Q: What is the starting design, and how does it sit on its target, ribosomal protein uL1 from Methanothermococcus thermolithotrophicus?

Target: MDRENILKAVKEARSLAKPRNFTQSLDLIINLKELDLSRPENRLKEQVVLPNGRGKEPKIAVIAKGDLAAQAEEMGLTVIRQDELEELGKNKKMAKKIANEHDFFIAQADMMPLVGKTLGPVLGPRGKMPQPVPANANLTPLVERLKKTVLINTRDKPLFHVLVGNEKMSDEELAENIEAILNTVSRKYEKGLYHVKSAYTKLTMGPPAQIEK

Starting minibinder: DEEEILNLTIEFYFYVVEDEYGVKLSEEQKKKLREKFKEKFYKIDVVLTPNQMYELFEETYIELFLN

Predicted structure:
């Protein structure tokens, strides 16, 4: 898949979508082939930094106490404190809801064992392993990086959907983001992009456009 | 300190592996897994993402106990 075919698909995806009252996200859809996903080394659970940003703010949860919790709250992030974490450990339905609603998790390092006991079973399968940080961490550099980051997760099927931008970004910016995802897939597997069966891009409310090989 | 953060993160990883594989690790198994994982982790010269770190831990578990 070269830049020309990616650009063609991006342009097609735009032309197929109708104007909306809101800015639509652009997604990339990748179907994989000839991979045994029962083996952990073949599963794709990767964070990818998009060179031109996500186009949509991620939802970040910070599991913390004390000064770190106060810092996270001041930054407008979701904060999960110890008593809330303990309650989530007793309520699997709510734990799954929190795991689904947030794109990324950060955890104060001395709370990591409790996080493992309470949220580990829901975060692990979702590929949302928390970034551990010390109690005195400055969260700003990590949060700024996560604002440009997307998660690729195949889970149990050789398929993933991932955000690569929004319709206000240029075709070139979107193509560079798509290339970042394809490069991550290529580096994951010894045979590279051979394992890509098909690739599509689409706007939120639009039909898919195929990216030709 | 980074060693202490790593040890706390490994405690998290024990819970995830136990749940995923439906097992309860003995203290001897945990000791062996921790030692082997740290050996592999310290040979890596790039920054790993949280999921890449867990993937390395899971591969270590499989090598030690399932192969």
């Amino acid at each position: 898949m070269d830049r020309e075919n990616i650009l063609k698909a991006v342009k097609e995806a735009r032309s197929l979508a109708k104007p909306r009252n809101f800015t639509q996200s652009l997604d990339l859809i990748i179907n994989l082939k000839e991979l045994d996903l029962s083996r952990p080394e073949n599963r794709l659970k990767e964070q990818v930094v998009l060179p031109n940003g996500r186009g949509k703010e991620p939802k970040i949860a910070v599991i913390a106490k004390g000064d770190l919790a106060a810092q996270a709250e001041e930054m407008g992030l979701t904060v999960i404190r110890q008593d809330e974490l303990e309650e989530l450990g007793k309520n699997k339905k709510m734990a799954k809801k929190i795991a689904n609603e947030h794109d990324f998790f950060i955890a104060q390092a001395d709370m990591m064992p409790l996080v493992g006991k309470t949220l580990g079973p829901v975060l692990g399968p979702r590929g949302k392993m928390p970034q551990p940080v010390p109690a005195n961490a400055n969260l700003t550099p990590l949060v700024e990086r996560l604002k440009k980051t997307v998660l690729i997760n195949t889970r149990d099927k050789p398929l993933f959907h991932v955000l690569v931008g929004n319709e206000k970004m240029s075709d070139e910016e979107l193509a560079e983001n798509i290339e970042a995802i394809l490069n991550t897939v290529s580096r994951k597997y010894e045979k590279g992009l051979y394992h890509v069966k098909s690739a599509y891009t689409k706007l939120t409310m639009g039909p898919p456009a195929q990216i030709e090989k | 300190d980074e060693e202490e953060i790593l040890n706390l993160t490994i405690e998290f990883y024990f819970y995830v592996v136990e749940d995923e594989y439906g097992v309860k690790l003995s203290e001897e198994q945990k000791k062996k897994l921790r030692e082997k994982f740290k050996e592999k982790f310290y040979k890596i010269d790039v920054v790993l993402t949280p999921n890449q770190m867990y993937e390395l831990f899971e591969e270590t578990y499989i090598e030690l106990f399932l192969n």

A: None of these binders has been made or tested; structures and outcomes alike are predictions. On binder helix 1, I5, L8, F12, Y15 and V16 cover a largely nonpolar target patch that includes A109, M112, P113, G116, M129 and P132. On helix 3, P50, N51 and Y54 gather around target M129, and Q52 hydrogen-bonds to target E46. Binder E20 and E58 form salt bridges with target R43, and binder E55 with target K188.

Q: Does Q52->H make the binder bind better?

A: No, it is predicted to bind worse. Histidine keeps the hydrogen bond to target E46, but E20 loses target R43 and N51 loses target K45, which may explain the drop.

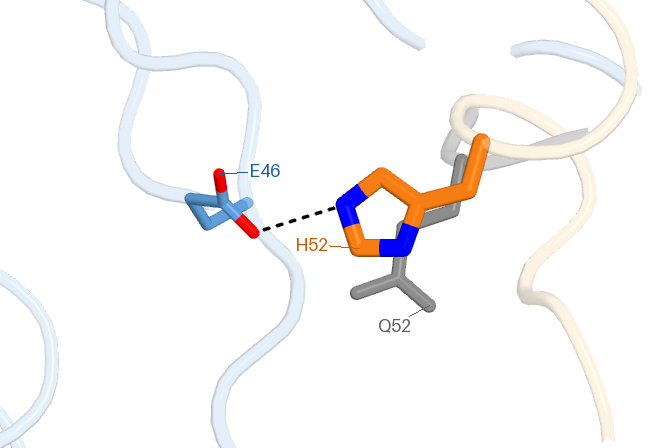
Q52->H beside target E46, with the old side chain gray, the new one orange and the target blue. Throughout, dashed lines are the polar contacts of just the one model drawn; the discussion ignores those that don't recur across predictions.

Q: Would S26->T improve, impair or maintain binding?

A: It likely maintains predicted binding. Neither loop residue holds on to the target, and although some polar contacts lapse elsewhere, the parent sequence stays unchanged.

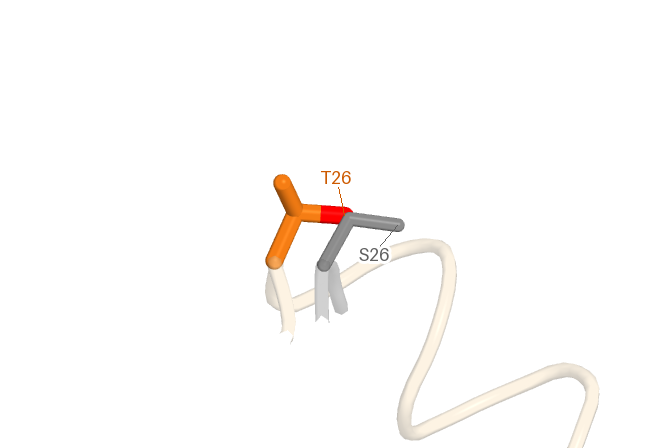
S26->T, with no target residue close enough to draw.

Q: Does Q52->R make this a better binder?

A: Yes, by prediction it does, and it becomes the parent sequence. Arginine replaces the hydrogen bond to target E46 with packing and a salt bridge. A long, positive side chain plausibly suits that acid.

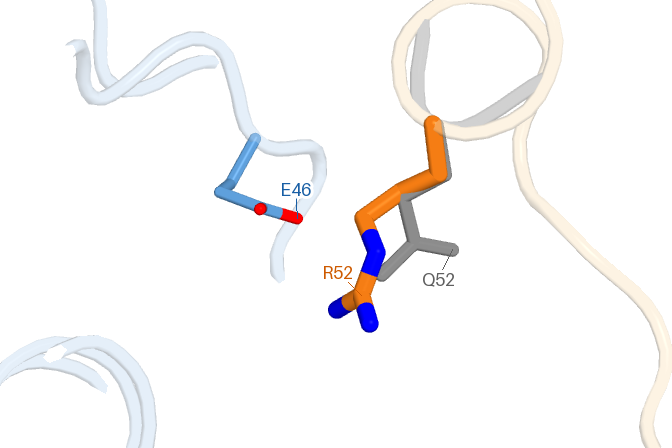
Q52->R beside target E46.

Q: Is E3->D an upgrade over the parent sequence?

A: No, it is modelled as a sideways move and is not kept. Neither acid engages the target, and contacts lost at binder E20 and N51 carry no evident cost.

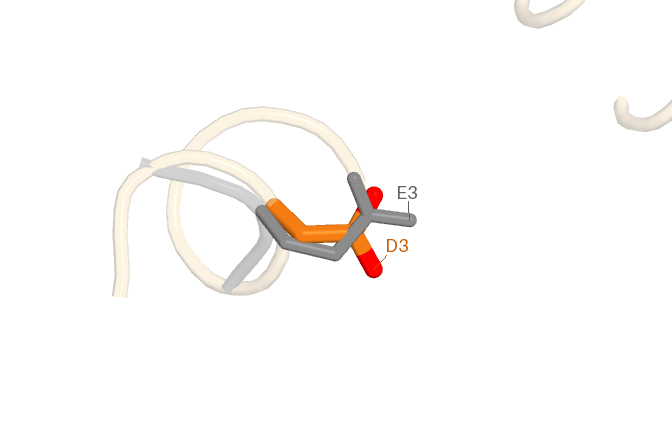
E3->D, with no target residue nearby.

Q: What is the net effect of L8->Y + V17->I?

A: A net gain in predicted binding, and both enter the parent sequence. Like leucine, Y8 rests on target A109, D110 and P113, where its ring may fit better. I17 has no lasting target contact. Binder T49 gains a hydrogen bond to target E46, while some helix 1 packing fades. Neither mutation can take sole credit.

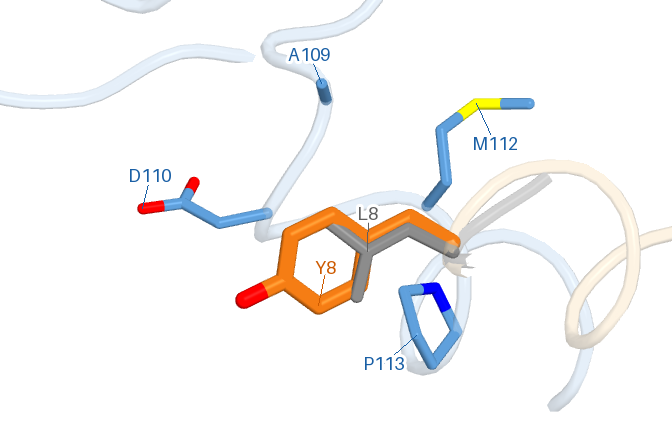
L8->Y among target A109, D110, M112 and P113.

Q: Does Y8->L + Y13->F make it bind better?

A: No, predicted binding goes down. L8 fails to reach target D110, and T49 loses its hydrogen bond. That fits a preference for tyrosine at 8, but F13, though off the interface, could also be responsible.

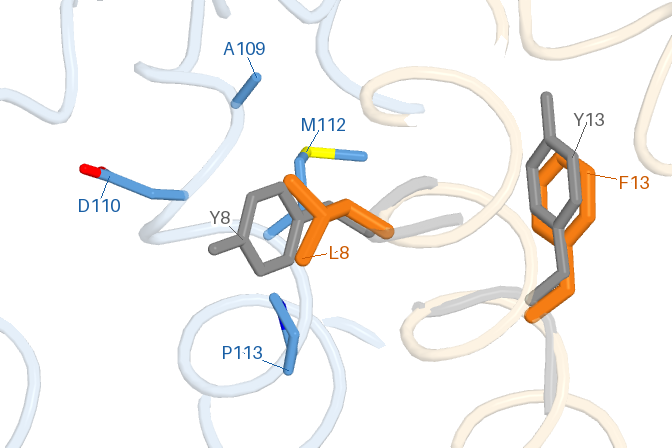
Y8->L + Y13->F, with target A109, D110, M112 and P113.

Q: Would E28->K improve, impair or maintain binding?

A: It is expected to impair it slightly. This helix 2 position has no stable target contact with either charge. Binder R52 regains a salt bridge to target E46 but also nears the positive target R187, so the contacts give no clear explanation.

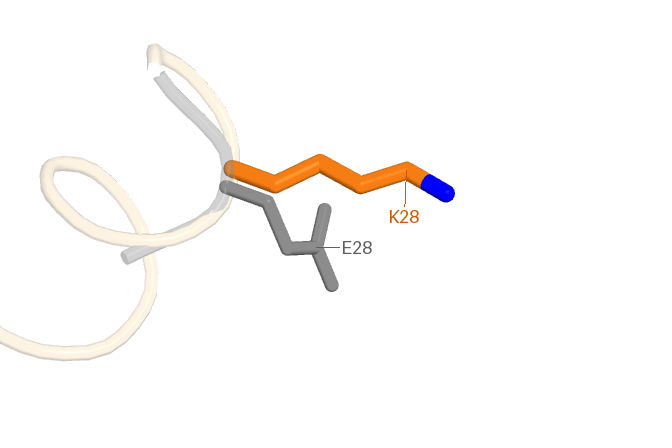
E28->K, with no target residue in range.

Q: Does Y13->F + E27->D make a better binder?

A: No, a far worse one in the predictions. Neither position engages the target directly, yet T49 and R52 both let go of target E46. The tyrosine hydroxyl may matter indirectly, but its loss is not separated from the change at 27.

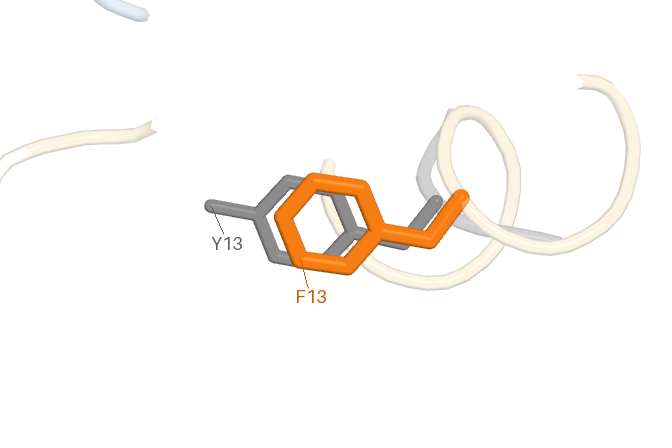
Y13->F, with no target residue close by.

Q: Is Y15->W an upgrade?

A: No, it is a predicted sideways move, so Y15 stays. Tryptophan covers the same target G116 and K117, suggesting that either aromatic ring serves.

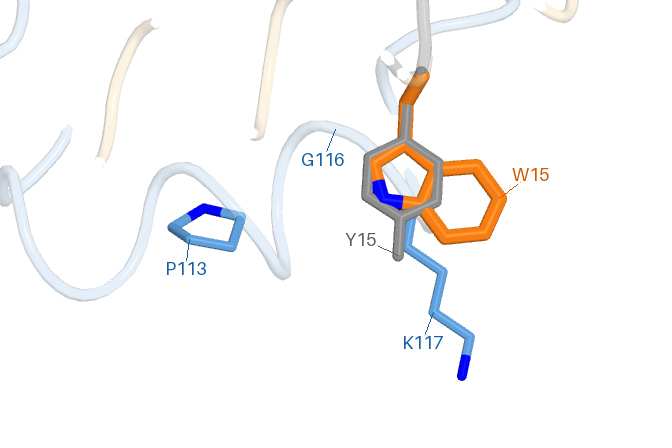
Y15->W beside target P113, G116 and K117.

Q: What is the net effect of Y15->Q?

A: A large net loss in computed binding. Glutamine still reaches target G116 and K117, but a flexible amide probably covers the flat surface at a glycine less well than a ring. The binder also loses links to target R43, K45 and E46.

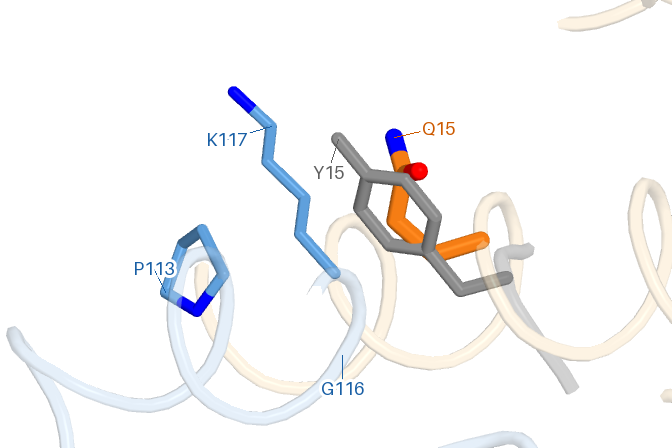
Y15->Q beside target P113, G116 and K117.

Q: Does D19->A + R52->Q make it bind better?

A: No, predicted binding stays about the same, and the mutant is set aside. A19 still meets target P121, while Q52 only grazes target E46 and T49 loses its hydrogen bond. Since arginine outdoes glutamine earlier, a benefit from alanine might be masking a cost.

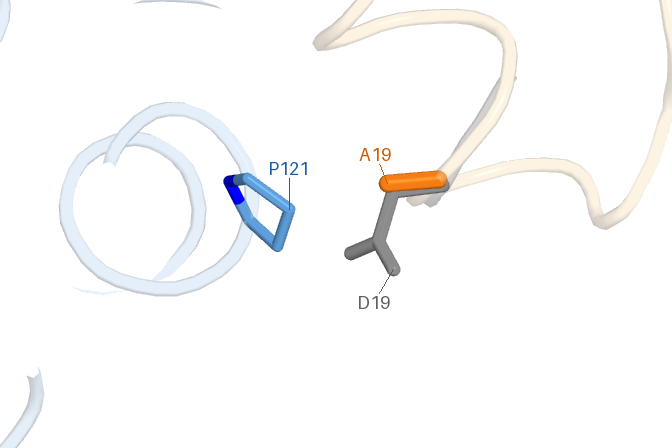
D19->A beside target P121.

Q: Would T9->I improve, impair or maintain binding?

A: It is expected to impair it severely. Threonine just brushes target M112 and P132. Isoleucine presses on that proline, while binder I5 loses target P132 and P134. The extra bulk may displace a useful neighbour.

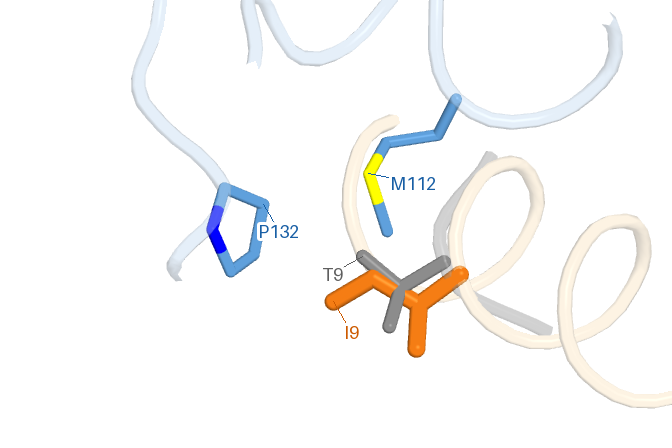
T9->I beside target M112 and P132.

Q: Does D19->A + E35->D make a better binder?

A: Yes, slightly, by prediction, and both join the parent sequence. A19 stays against target P121, and D35 sits off the interface. V16 picks up target M129, and E58 picks up target P40. Removing a charge beside a nonpolar proline may help, though alanine is not examined alone.

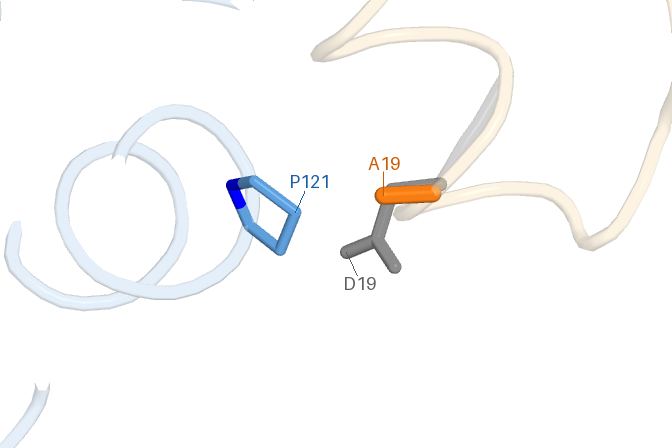
D19->A next to target P121.

Q: Is I5->V + E58->F an upgrade?

A: No, it is a steep predicted downgrade. V5 keeps the same partners, but F58 gives up both target P40 and the salt bridge to target R43. Binder E20 and I62 lose their hold there too. That suggests the acid matters, although the smaller valine may share the blame.

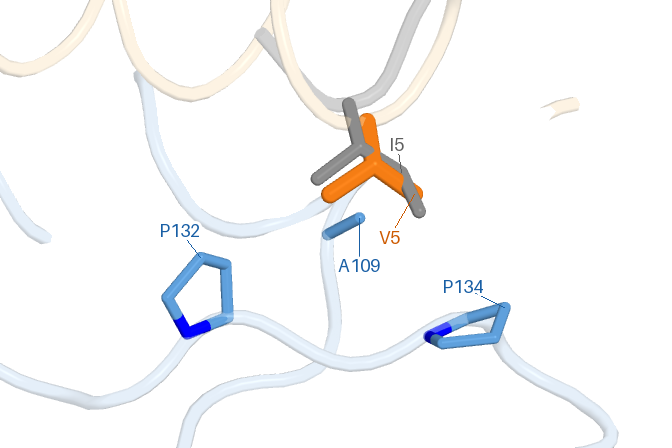
I5->V among target A109, P132 and P134.

Q: What is the net effect of T9->M + E20->Q?

A: A large net loss in modelled binding. M9 leans on target P132 as I5 loses target P134, and neutral Q20 cannot keep the salt bridge to target R43. Crowding, lost charge or both could be responsible.

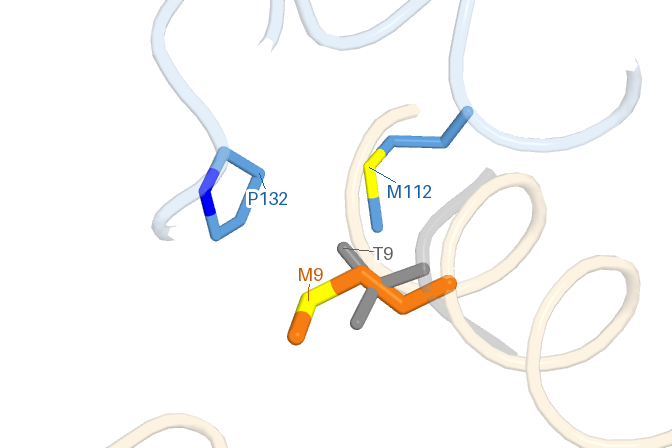
T9->M beside target M112 and P132.

Q: Does E59->L make it bind better?

A: Yes, predicted binding goes up slightly, and this becomes the parent sequence. Glutamate hardly reaches target E41, whereas leucine settles against it, perhaps because it meets the side chain's carbons without charge repulsion. N51 also gains contact with target E46.

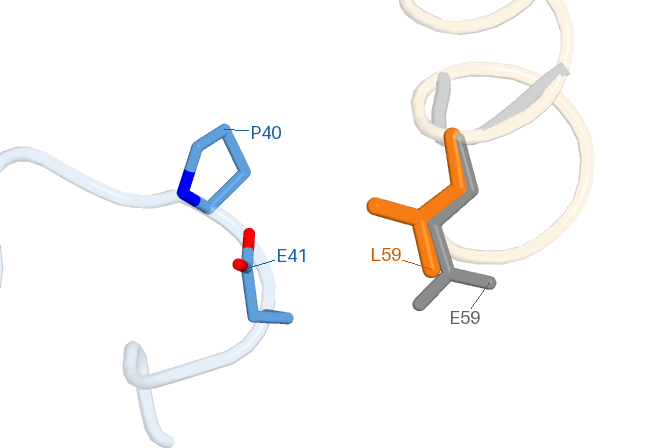
E59->L beside target P40 and E41.

Q: Would D35->E + D45->P improve, impair or maintain binding?

A: It likely maintains predicted binding, and neither mutation is kept. These helix 2 and loop positions make no lasting target contact before or after.

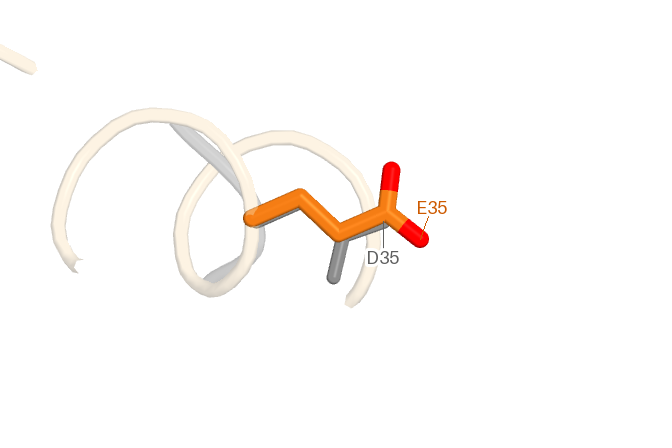
D35->E, with no target residue near enough to show.

Q: Which design comes out best overall?

A: The one carrying L8->Y + V17->I + D19->A + E35->D + Q52->R + E59->L. It is predicted to bind far better than the start, with a confidently modelled interface.

Its sequence: DEEEILNYTIEFYFYVIEAEYGVKLSEEQKKKLRDKFKEKFYKIDVVLTPNRMYELFELTYIELFLN

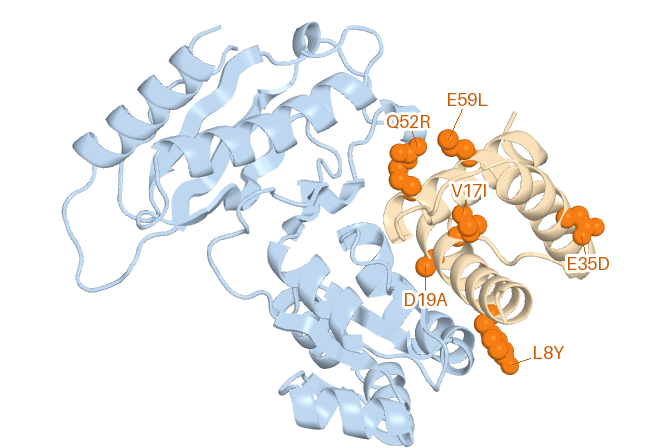
The final complex, with the target pale blue, the binder pale orange and side chains that differ from the start as orange spheres.

Q: What does this target want from a binder?

A: The predictions favor a nonpolar, aromatic face on helix 1: I5 against target A109, P132 and P134, Y8 over target D110 and P113, F12 between target M112 and M129, and a ring at 15 over target G116 and K117. V16 and a small A19 extend that face to target G120 and P121.

Around helix 3, they favor P50 and Y54 on target M129, N51 bonded to the backbone of target G127, and T49 with arginine at 52 for target E46. Leucine at 59 is a slight help beside target E41. Binder E20 and E55 pair with target R43 and K188, while binder E58 and I62 cover target P40.

They argue against more bulk at binder position 9, glutamine at 15, histidine at 52 and, mildly, lysine at 28. Y13->F and removing the acids at 20 or 58 also look risky, though those appear only alongside other mutations.